How a three-helix minibinder meets a strand-rich face of an ImmA/IrrE metallo-endopeptidase

The target is an ImmA/IrrE family metallo-endopeptidase from Oscillospiraceae, possibly one domain of a longer protein. Its family is known for metal-dependent proteases, some of which cleave repressor proteins.

Target sequence: MDKRDIEKNVNIMLERYGYSQEHDNYIDIVDFVRKLGFSVGSAELEDNDDGFLIVQPNGVDGLNDRIIGVNSKRSYEFKRFIIAHEFAHFILHYKGGSAYLHRENKKGKNEEENEADYYAANLIMPKNSFLREYNNLKNSGLENNAIGVQLASIYKVPLESALRRISEVIDIQAPKAHFGY

The binder is a 75-residue minibinder.

Starting binder sequence: SLREIAQLLLRMRFVDEPFIEAVLRFVKQIKAKLNRARAADDDDDDDDDDDDERELRELFDEAEERFEEQLRERR

Predicted structure:
Amino acid sequence: MDKRDIEKNVNIMLERYGYSQEHDNYIDIVDFVRKLGFSVGSAELEDNDDGFLIVQPNGVDGLNDRIIGVNSKRSYEFKRFIIAHEFAHFILHYKGGSAYLHRENKKGKNEEENEADYYAANLIMPKNSFLREYNNLKNSGLENNAIGVQLASIYKVPLESALRRISEVIDIQAPKAHFGY
Amino acid sequence: SLREIAQLLLRMRFVDEPFIEAVLRFVKQIKAKLNRARAADDDDDDDDDDDDERELRELFDEAEERFEEQLRERR
């Protein structure tokens, strides 16, 4: 699934949840996934494990058991991203059928992890909402360094996540220059 | 796989109560599936093919006991 398809899917999910990109910023990611039938909780996991997704077709009532767990040792902000990331694996990478386990760890980047990261970023820092808050902060006179810190606080995400999102959303909106490649 | 799921559940600690209840429902559904598969199998007494399935049932039995104990301690 390419980035444009991911953005379209996330926007549909946000609309169904009742999230307004014109007015909202922070999303209660736990409430979001719970309203979609997920069980979410924290547990102490191995240091390499950030979180996991378990999906089990139950055959009863036509529903799947859907469990997202996050490592209780992670920060509040990072746990929020982990939840969105594991939800993204359900949307993007679970293909139905037998019991499914995805375990998030610190090793390895691959295409599926990049897709899940992008989906999660769009879900927790929705593009139009994030651009609006960025522009509000810029128009208030904040320097670029302070904008990233404030966006991380507004969206309740790690600073590195907000900085990466600025690159994805703001740099795409500006005309690209040859010396910027 | 179910074995990897069971092993993950057995390593988990400090699970909050609503999550414990969700995991218990999941474990009970898996055990019910395994028991239906056993009941539908008309094998006489040849247990060699069933050793892996017996081990799975034992792992999920242990996981259920651990989470039920955690739930009792919190209530």
């Amino acid at each position: 699934m390419d980035k444009r398809d991911i953005e379209k899917n996330v926007n549909i999910m946000l609309e169904r949840y009742g999230y307004s990109q014109e007015h909202d910023n922070y999303i209660d990611i736990v409430d979001f996934v719970r309203k979609l039938g997920f069980s979410v909780g924290s547990a102490e996991l191995e240091d390499n494990d950030d979180g996991f997704l378990i999906v089990q077709p139950n055959g009863v009532d036509g529903l799947n058991d859907r469990i997202i767990g996050v490592n209780s040792k992670r920060s509040y902000e990072f746990k929020r991203f982990i939840i969105a990331h594991e939800f993204a694996h359900f949307i993007l990478h679970y293909k139905g059928g037998s019991a499914y386990l995805h375990r998030e760890n610190k090793k390895g980047k691959n295409e599926e992890e990049n897709e899940a990261d992008y989906y999660a970023a769009n879900l927790i820092m929705p593009k139009n909402s994030f651009l609006r808050e960025y522009n509000n902060l810029k128009n208030s006179g904040l320097e670029n360094n302070a904008i990233g810190v404030q966006l991380a606080s507004i969206y309740k995400v790690p600073l590195e996540s907000a900085l990466r999102r600025i690159s994805e959303v703001i740099d795409i909106q500006a005309p690209k220059a040859h010396f910027g490649y | 796989s179910l074995r990897e799921i069971a092993q993950l559940l057995l390593r988990m600690r400090f699970v909050d109560e609503p999550f414990i209840e969700a995991v218990l429902r999941f474990v009970k559904q898996i055990k019910a599936k395994l028991n239906r598969a056993r009941a539908a199998d008309d094998d006489d007494d040849d247990d060699d093919d069933d050793d892996d399935e017996r081990e799975l049932r034992e792992l999920f039995d242990e996981a259920e006991e651990r989470f039920e104990e955690q739930l009792r301690e919190r209530r």

The target site is mostly strands, with loops at the edges. Target F52, I54, I67 and L101 offer greasy surface, S42 and Q56 are polar, D65 and E46 are acidic, and R103 is basic. At the start, binder helix 1 places I5 and L8 over I54, L101 and F52. The loop after it runs past A43 and E44, and helix 2 brings F19, F26 and I30 to V40, I67 and Q56. Helix 3 sits mostly away from the target.

Every structure and every verdict below is a prediction model's view of the interface, not a laboratory measurement. Each step mutates the best design so far, the baseline, which is replaced only when the predicted result improves.

1. What happens when Q29R on helix 2 is combined with F60Y on helix 3? In the starting design, Q29 only grazes target N58 and D65, and F60 has no steady target contact. Predicted binding is improved, so the double mutant becomes the baseline. R29 now lies against D65 and forms a salt bridge with it, while Y60 still has no steady contact. The likely reason is opposite charge at position 29, though the two mutations are not separated.

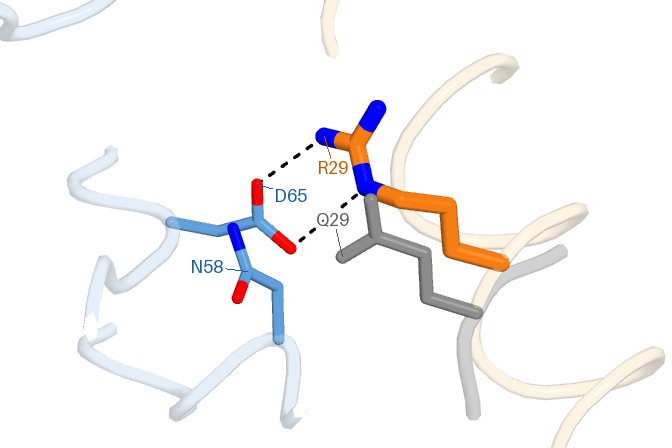
Q29R near target N58 and D65, with the old side chain in gray, the new one in orange and the target's residues in blue. These views use one predicted model apiece and draw its polar contacts as dashes; the description keeps to bonds found in a majority of the models.

2. Can the loop and helix 2 take D16E together with F26S? D16 makes only light contact with target G41 and S42, whereas F26 packs against I54, Q56, D65 and I67. The pair outperforms the baseline in silico and is carried forward. E16 packs on G41 and S42 and hydrogen-bonds to S42, including its backbone. S26 gives up the greasy contacts but hydrogen-bonds to Q56 and D65. A small polar side chain probably suits those two polar neighbours better than a phenyl ring does, but D16E may account for some or all of the gain.

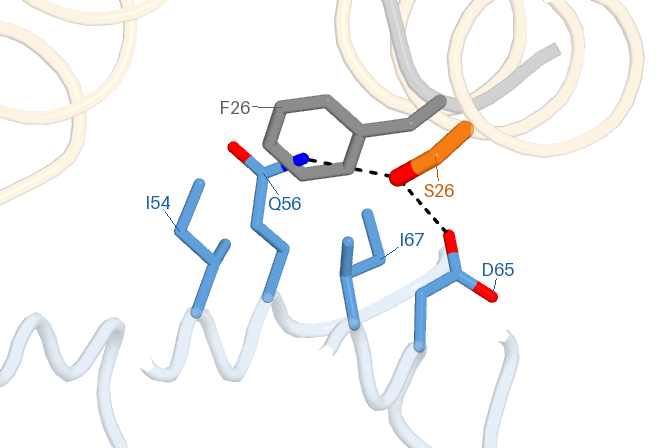
F26S beside target I54, Q56, D65 and I67.

3. What do E4M and L9M on helix 1 do alongside F14I in the loop? E4 just reaches target L101, L9 just reaches I54, and F14 packs on A43 and F52. The triple mutant is predicted to be beneficial and becomes the baseline. Yet M4 and M9 still make only marginal contacts, and I14 merely brushes S42 and A43. Nearby, M12 now packs on A43 as well as F52. The direct contacts do not explain the gain, and no single mutation can be credited with it.

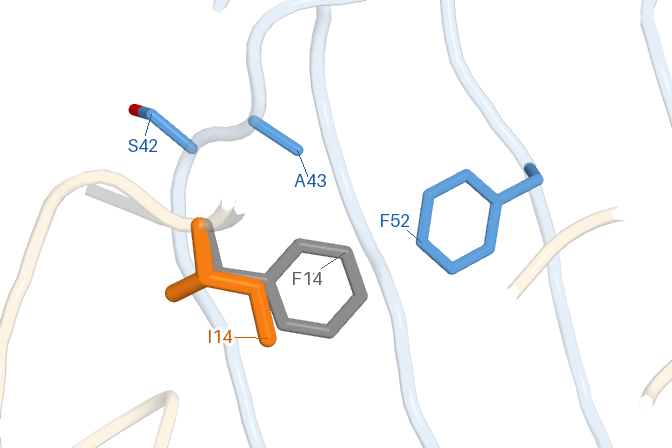
F14I near target S42, A43 and F52.

4. Do residues that miss the target matter? I20A and A37R, both on helix 2, test this, since neither I20 nor A37 has a steady target contact. The pair underperforms in silico, and the baseline stays. Neither new side chain gains a steady contact, so the interface offers no explanation. One possibility is that I20 supports the binder's own packing, which alanine, being smaller, would weaken.

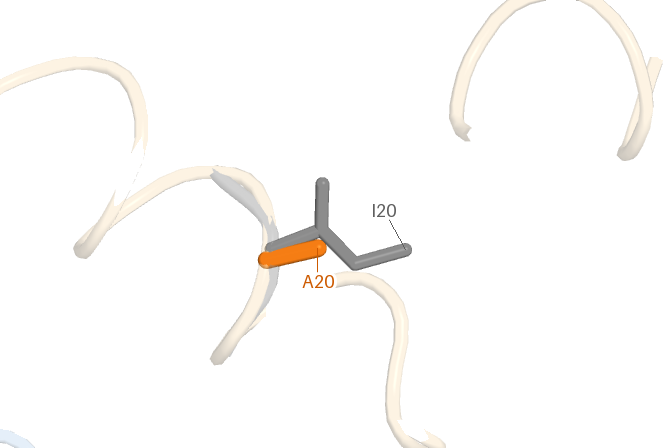
I20A on helix 2, where no target residue is close enough to be drawn.

5. Is a bigger ring useful in helix 1 if the loop and helix 2 change too? The mutations are I5W, E16S and I30L. I5 packs on target I54 and Q56, E16 packs on G41 and S42 and hydrogen-bonds to S42, and I30 packs on Q56. Predicted binding is strongly reduced, and the baseline is kept. W5 reaches I54 and Y100, S16 has no steady contact, and L30 only skims Q56. Serine is shorter than glutamate and uncharged, which plausibly costs the S42 contacts, but the blame cannot be divided among the three.

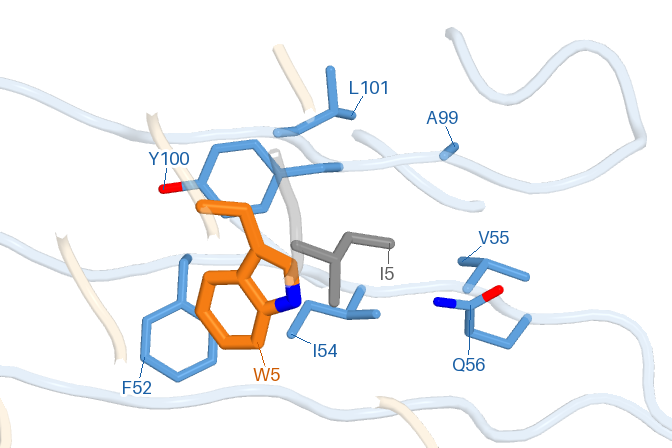
I5W among target F52, I54, V55, Q56, A99, Y100 and L101.

6. Can valine replace longer aliphatic side chains at two contact positions, through M12V in the loop and I30V on helix 2? M12 packs on target A43 and F52, and I30 on Q56. Predicted binding is essentially unchanged, so the baseline stands. V12 shifts to L45, while V30 keeps its contact with Q56. Both replacements remain hydrophobic, which may be why they are tolerated.

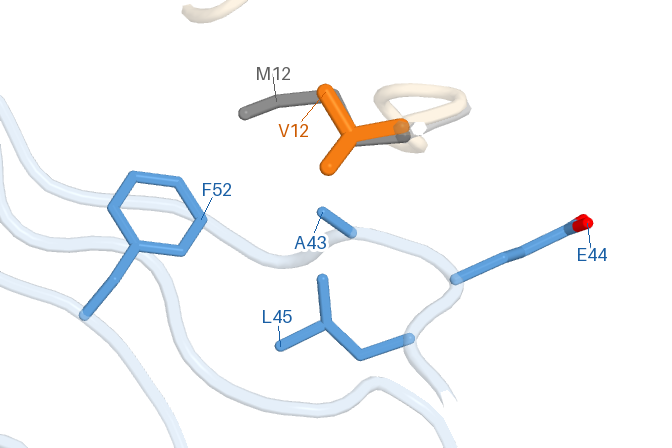
M12V near target A43, E44, L45 and F52.

7. Does the charge of helix 3 count? E53N removes a negative charge and E68K reverses one, at positions with no steady target contact. The pair is predicted to be neutral, and the baseline remains. N53 and K68 stay clear of the target too, so the outcome fits surface positions outside the interface.

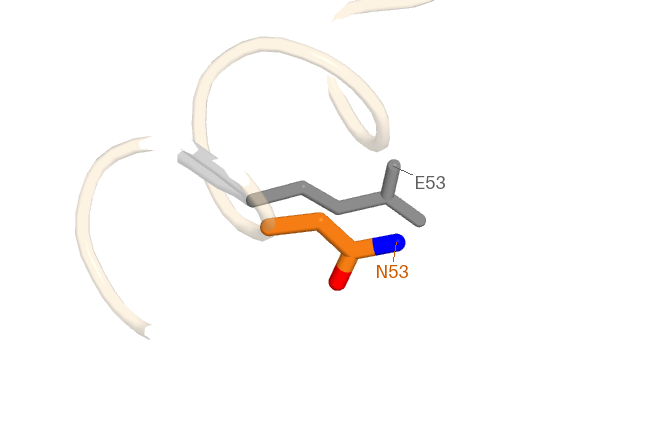
E53N on helix 3, with no target residue close enough to be drawn.

8. What if I30V is paired with A37R, both on helix 2? I30 packs on target Q56, and A37 has no steady contact. There is no meaningful predicted change, and the baseline is retained. V30 still packs on Q56, and R37 finds no steady partner. Losing one methylene at position 30 seems to matter little while the contact survives.

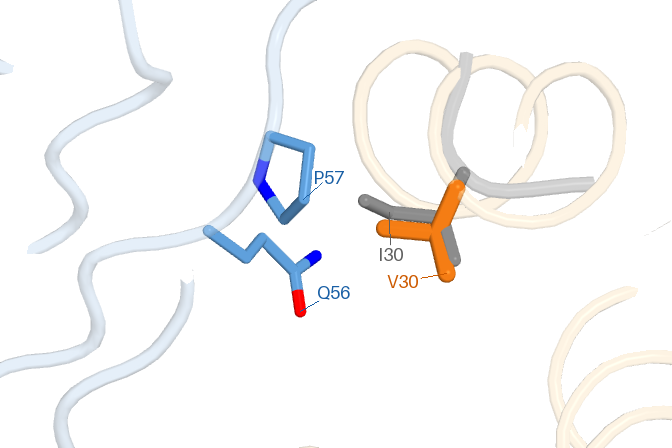
I30V beside target Q56 and P57.

9. How do L2I on helix 1, R13A in the loop and S26Q on helix 2 behave together? L2 packs on target A99. R13 packs on E44 and pairs with it backbone to backbone, and S26 hydrogen-bonds to Q56 and D65. The triple mutant is predicted to be strongly deleterious, so the baseline is unaltered. I2 loses A99, while A13 keeps both E44 contacts. Q26 keeps a hydrogen bond to Q56 and packs on I67 but loses D65, and V15 lets go of S42. Glutamine's greater bulk may disturb the fit at position 26, though L2I could also contribute.

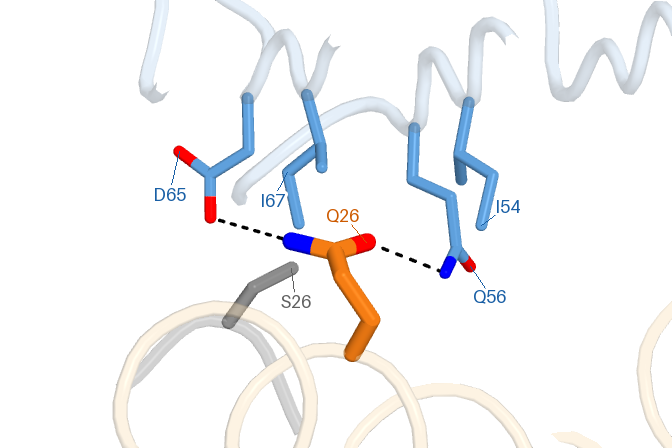
S26Q among target I54, Q56, D65 and I67.

10. Do M12V, I30V and A37R work as a set? M12 packs on target A43 and F52, I30 packs on Q56, and A37 has no steady contact. The set performs on a par with the baseline in silico, and the baseline is kept. V12 packs on L45, V30 holds Q56, and R37 stays free. Binder R36 gains a hydrogen bond to the backbone of G59, with no visible benefit.

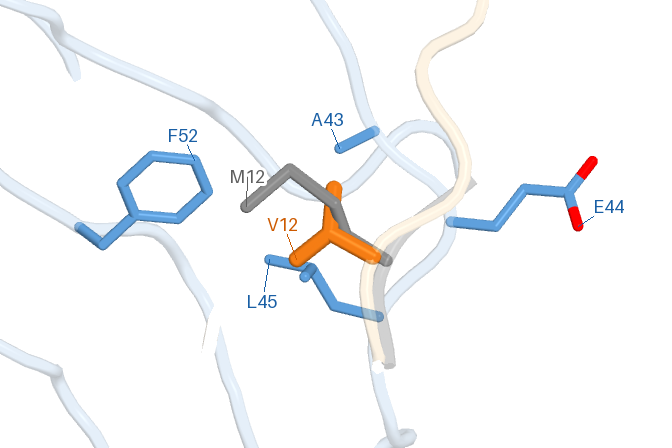
M12V near target A43, E44, L45 and F52, here in the triple mutant.

11. On helix 1, what follows from M4D with R11K? M4 just touches target L101, and R11 sits close to R103, which has the same charge. Predicted binding holds steady, and the baseline does not move. D4 still just touches L101, and K11 lightly meets E44. Since lysine keeps the positive charge, little may have changed electrostatically at position 11.

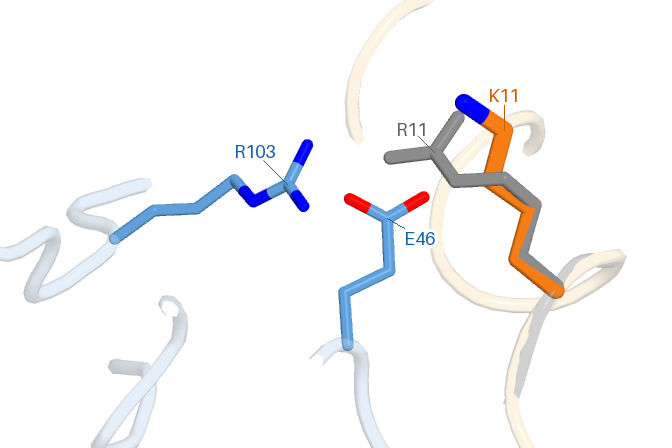
R11K near target E46 and R103.

12. Does added positive charge away from the interface help, with A37R on helix 2 and E68K on helix 3? Neither original residue has a steady target contact. The pair is predicted to be neutral, leaving the baseline in place. R37 and K68 make no steady contact either. Elsewhere V15 loses its contacts with S42 while F19 gains one, and these shifts come without a predicted gain or loss.

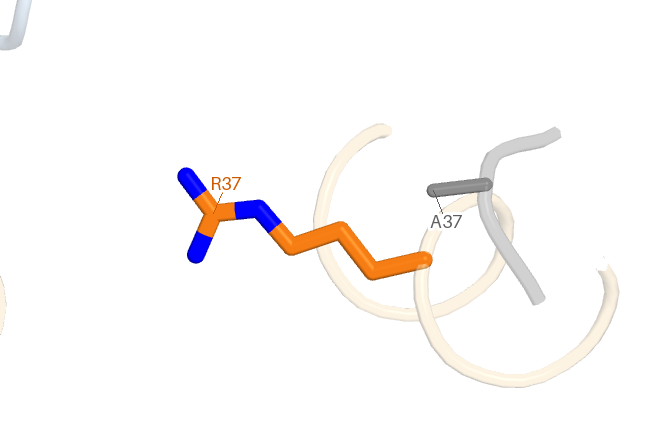
A37R on helix 2, with no target residue close enough to be drawn.

13. What if M12V and I30V are joined by L56T on helix 3? M12 packs on target A43 and F52, I30 on Q56, and L56 has no steady contact. The outcome matches the baseline, which is retained. V12 again moves to L45, V30 again packs on Q56, and T56 remains off the target. The simplest reading is that hydrophobic character at 12 and 30 is enough here.

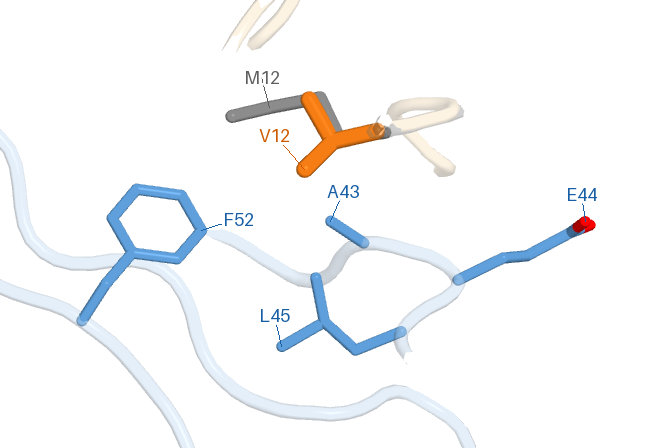
M12V near target A43, E44, L45 and F52, here alongside I30V and L56T.

14. Can R25E on helix 2 and R57L on helix 3 be absorbed? Neither arginine has a steady target contact. Predicted binding is unaffected, and the baseline persists. E25 and L57 also make no steady contact, although K33 now packs on target G59 and R36 hydrogen-bonds to that residue's backbone. These additions at the edge appear to carry little weight.

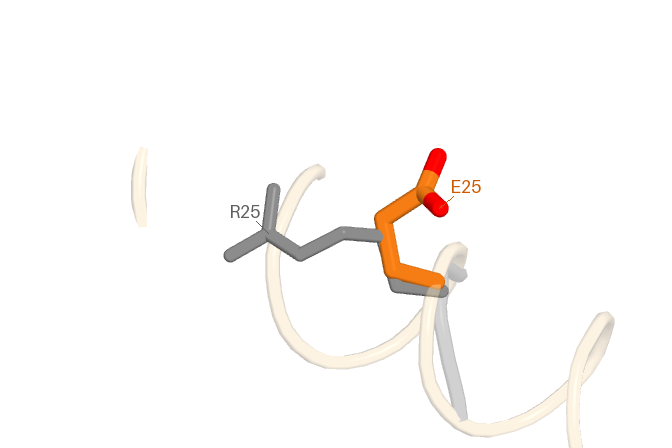
R25E on helix 2, with no target residue close enough to be drawn.

15. How does the interface respond to M9N on helix 1 with F19Y and I30L on helix 2? M9 grazes target I54 and Q56, F19 packs on S39, V40, G41, I67 and G69, and I30 packs on Q56. Predicted binding is sharply reduced, and the baseline survives. The model settles on no reliable placement for the variant, so its contacts cannot be read. A hydroxyl added to F19's ring may fit poorly among those contacts, but the other two mutations are equally open to suspicion.

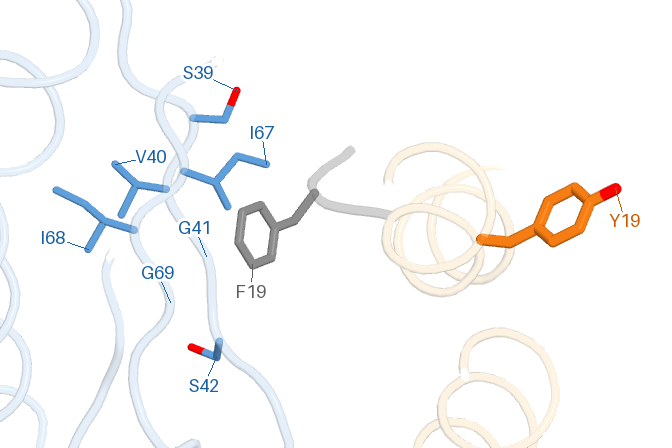
F19Y laid onto the earlier design's pose, near target S39, V40, G41, S42, I67, I68 and G69.

16. Is reversing a charge useful when a hydroxyl is removed elsewhere? R11E on helix 1 replaces an arginine close to target R103, and Y60F on helix 3 replaces a tyrosine that, in the current baseline, hydrogen-bonds to Q56. The pair is predicted to be neutral, so the baseline holds. E11 forms a salt bridge with R103, but F60 has no steady contact, and S26 also loses its hydrogen bond to Q56. Gains and losses may offset each other, though the step cannot show this.

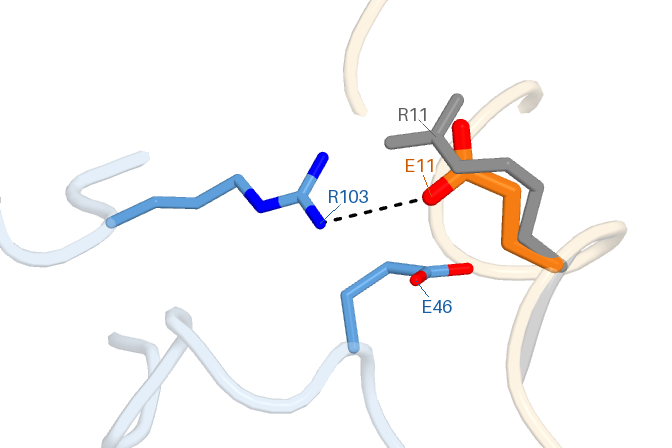
R11E near target E46 and R103.

17. What becomes of three polar contacts under E16R, S26H and Y60R? E16 packs on target G41 and S42 and hydrogen-bonds to S42, S26 hydrogen-bonds to Q56 and D65, and Y60 hydrogen-bonds to Q56. The triple mutant is predicted to be severely deleterious, and the baseline is untouched. No dependable pose emerges, so there are no new contacts to interpret. All three replacements are bulkier than serine or carry a new charge, which may disrupt the fit, but none can be singled out.

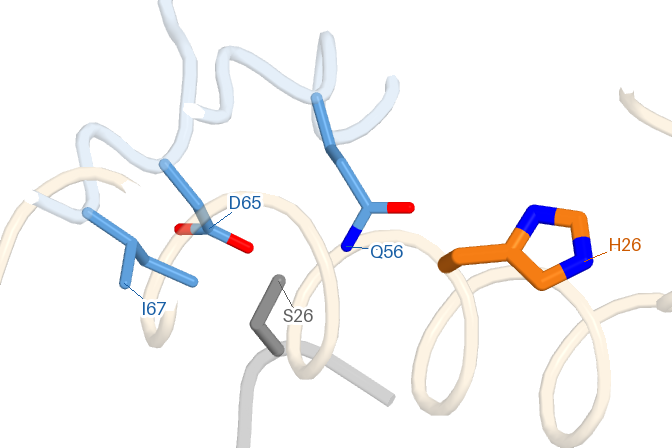
S26H laid onto the earlier design's pose, near target Q56, D65 and I67.

18. Can position 19 be polar, with F19Q on helix 2 made alongside R11K on helix 1? F19 packs on target S39, V40, G41, I67 and G69, and R11 lies near R103. The pair underperforms in silico, and the baseline stays. Q19 keeps S39 and hydrogen-bonds to the backbone of V40 but loses the rest, while K11 lightly touches E44. Because R11K is also present in the neutral step 11, the loss of F19's hydrophobic ring is the likelier cause.

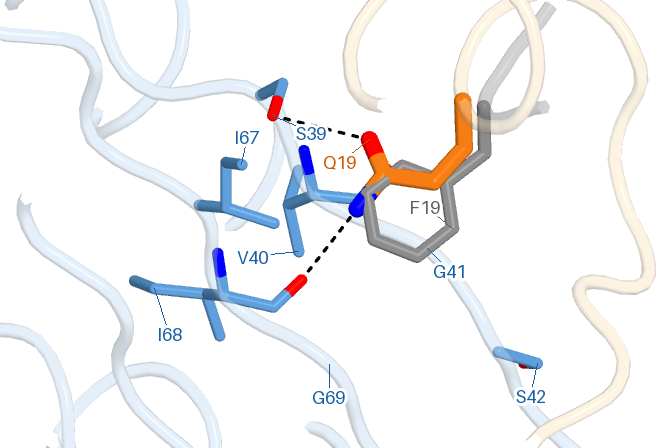
F19Q near target S39, V40, G41, S42, I67, I68 and G69.

The best design overall is the one reached at step 3. It carries E4M, L9M, F14I, D16E, F26S, Q29R and F60Y, and is predicted to be far better than the start.

Final binder sequence: SLRMIAQLMLRMRIVEEPFIEAVLRSVKRIKAKLNRARAADDDDDDDDDDDDERELRELYDEAEERFEEQLRERR

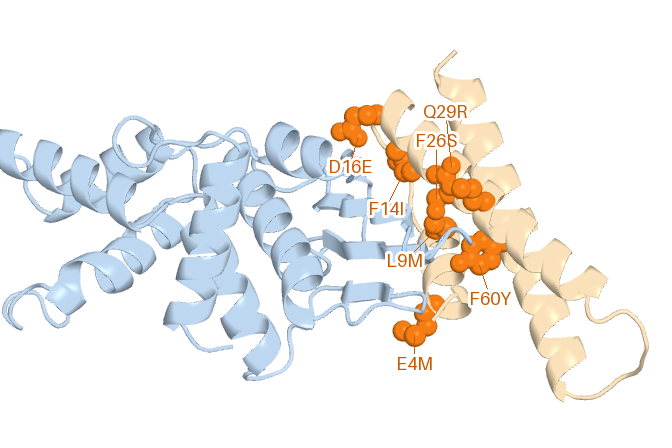
The whole final complex, with the target in pale blue, the binder in pale orange and the side chains that differ from the start as orange spheres.

What does this target want from a binder? The predictions favor a greasy core with polar contacts around it. Binder I5 and L8 cover target I54, Q56, F52 and R103, and F19 fills the space by V40, G41 and I67. An aromatic, nonpolar side chain looks important at 19: glutamine there is the probable cause of a loss, and tyrosine appears only in a strongly reduced combination. Positions 12 and 30 need to be hydrophobic but not exact, since valine is tolerated at both. Leucine at 30 appears only in failing combinations, so its own effect is unknown.

Around that core, the predictions favor glutamate at 16 beside S42, a small serine at 26 between Q56 and D65, and arginine at 29 facing D65. Serine or arginine at 16, and glutamine or histidine at 26, occur only in strongly reduced combinations, so they are best avoided, though none is tested alone. Position 11 is forgiving: lysine and glutamate both appear in neutral pairs, and even a new salt bridge with R103 brings no net predicted gain. Y60's hydrogen bond also looks dispensable, at least alongside R11E.

Away from the target, changes at 25, 37, 53, 56, 57 and 68 appear in neutral combinations, so effort there promises little. I20 is the warning: it touches nothing on the target, yet I20A is the likely cause of a loss, because A37R is neutral in other company. A residue outside the interface is not automatically free to change.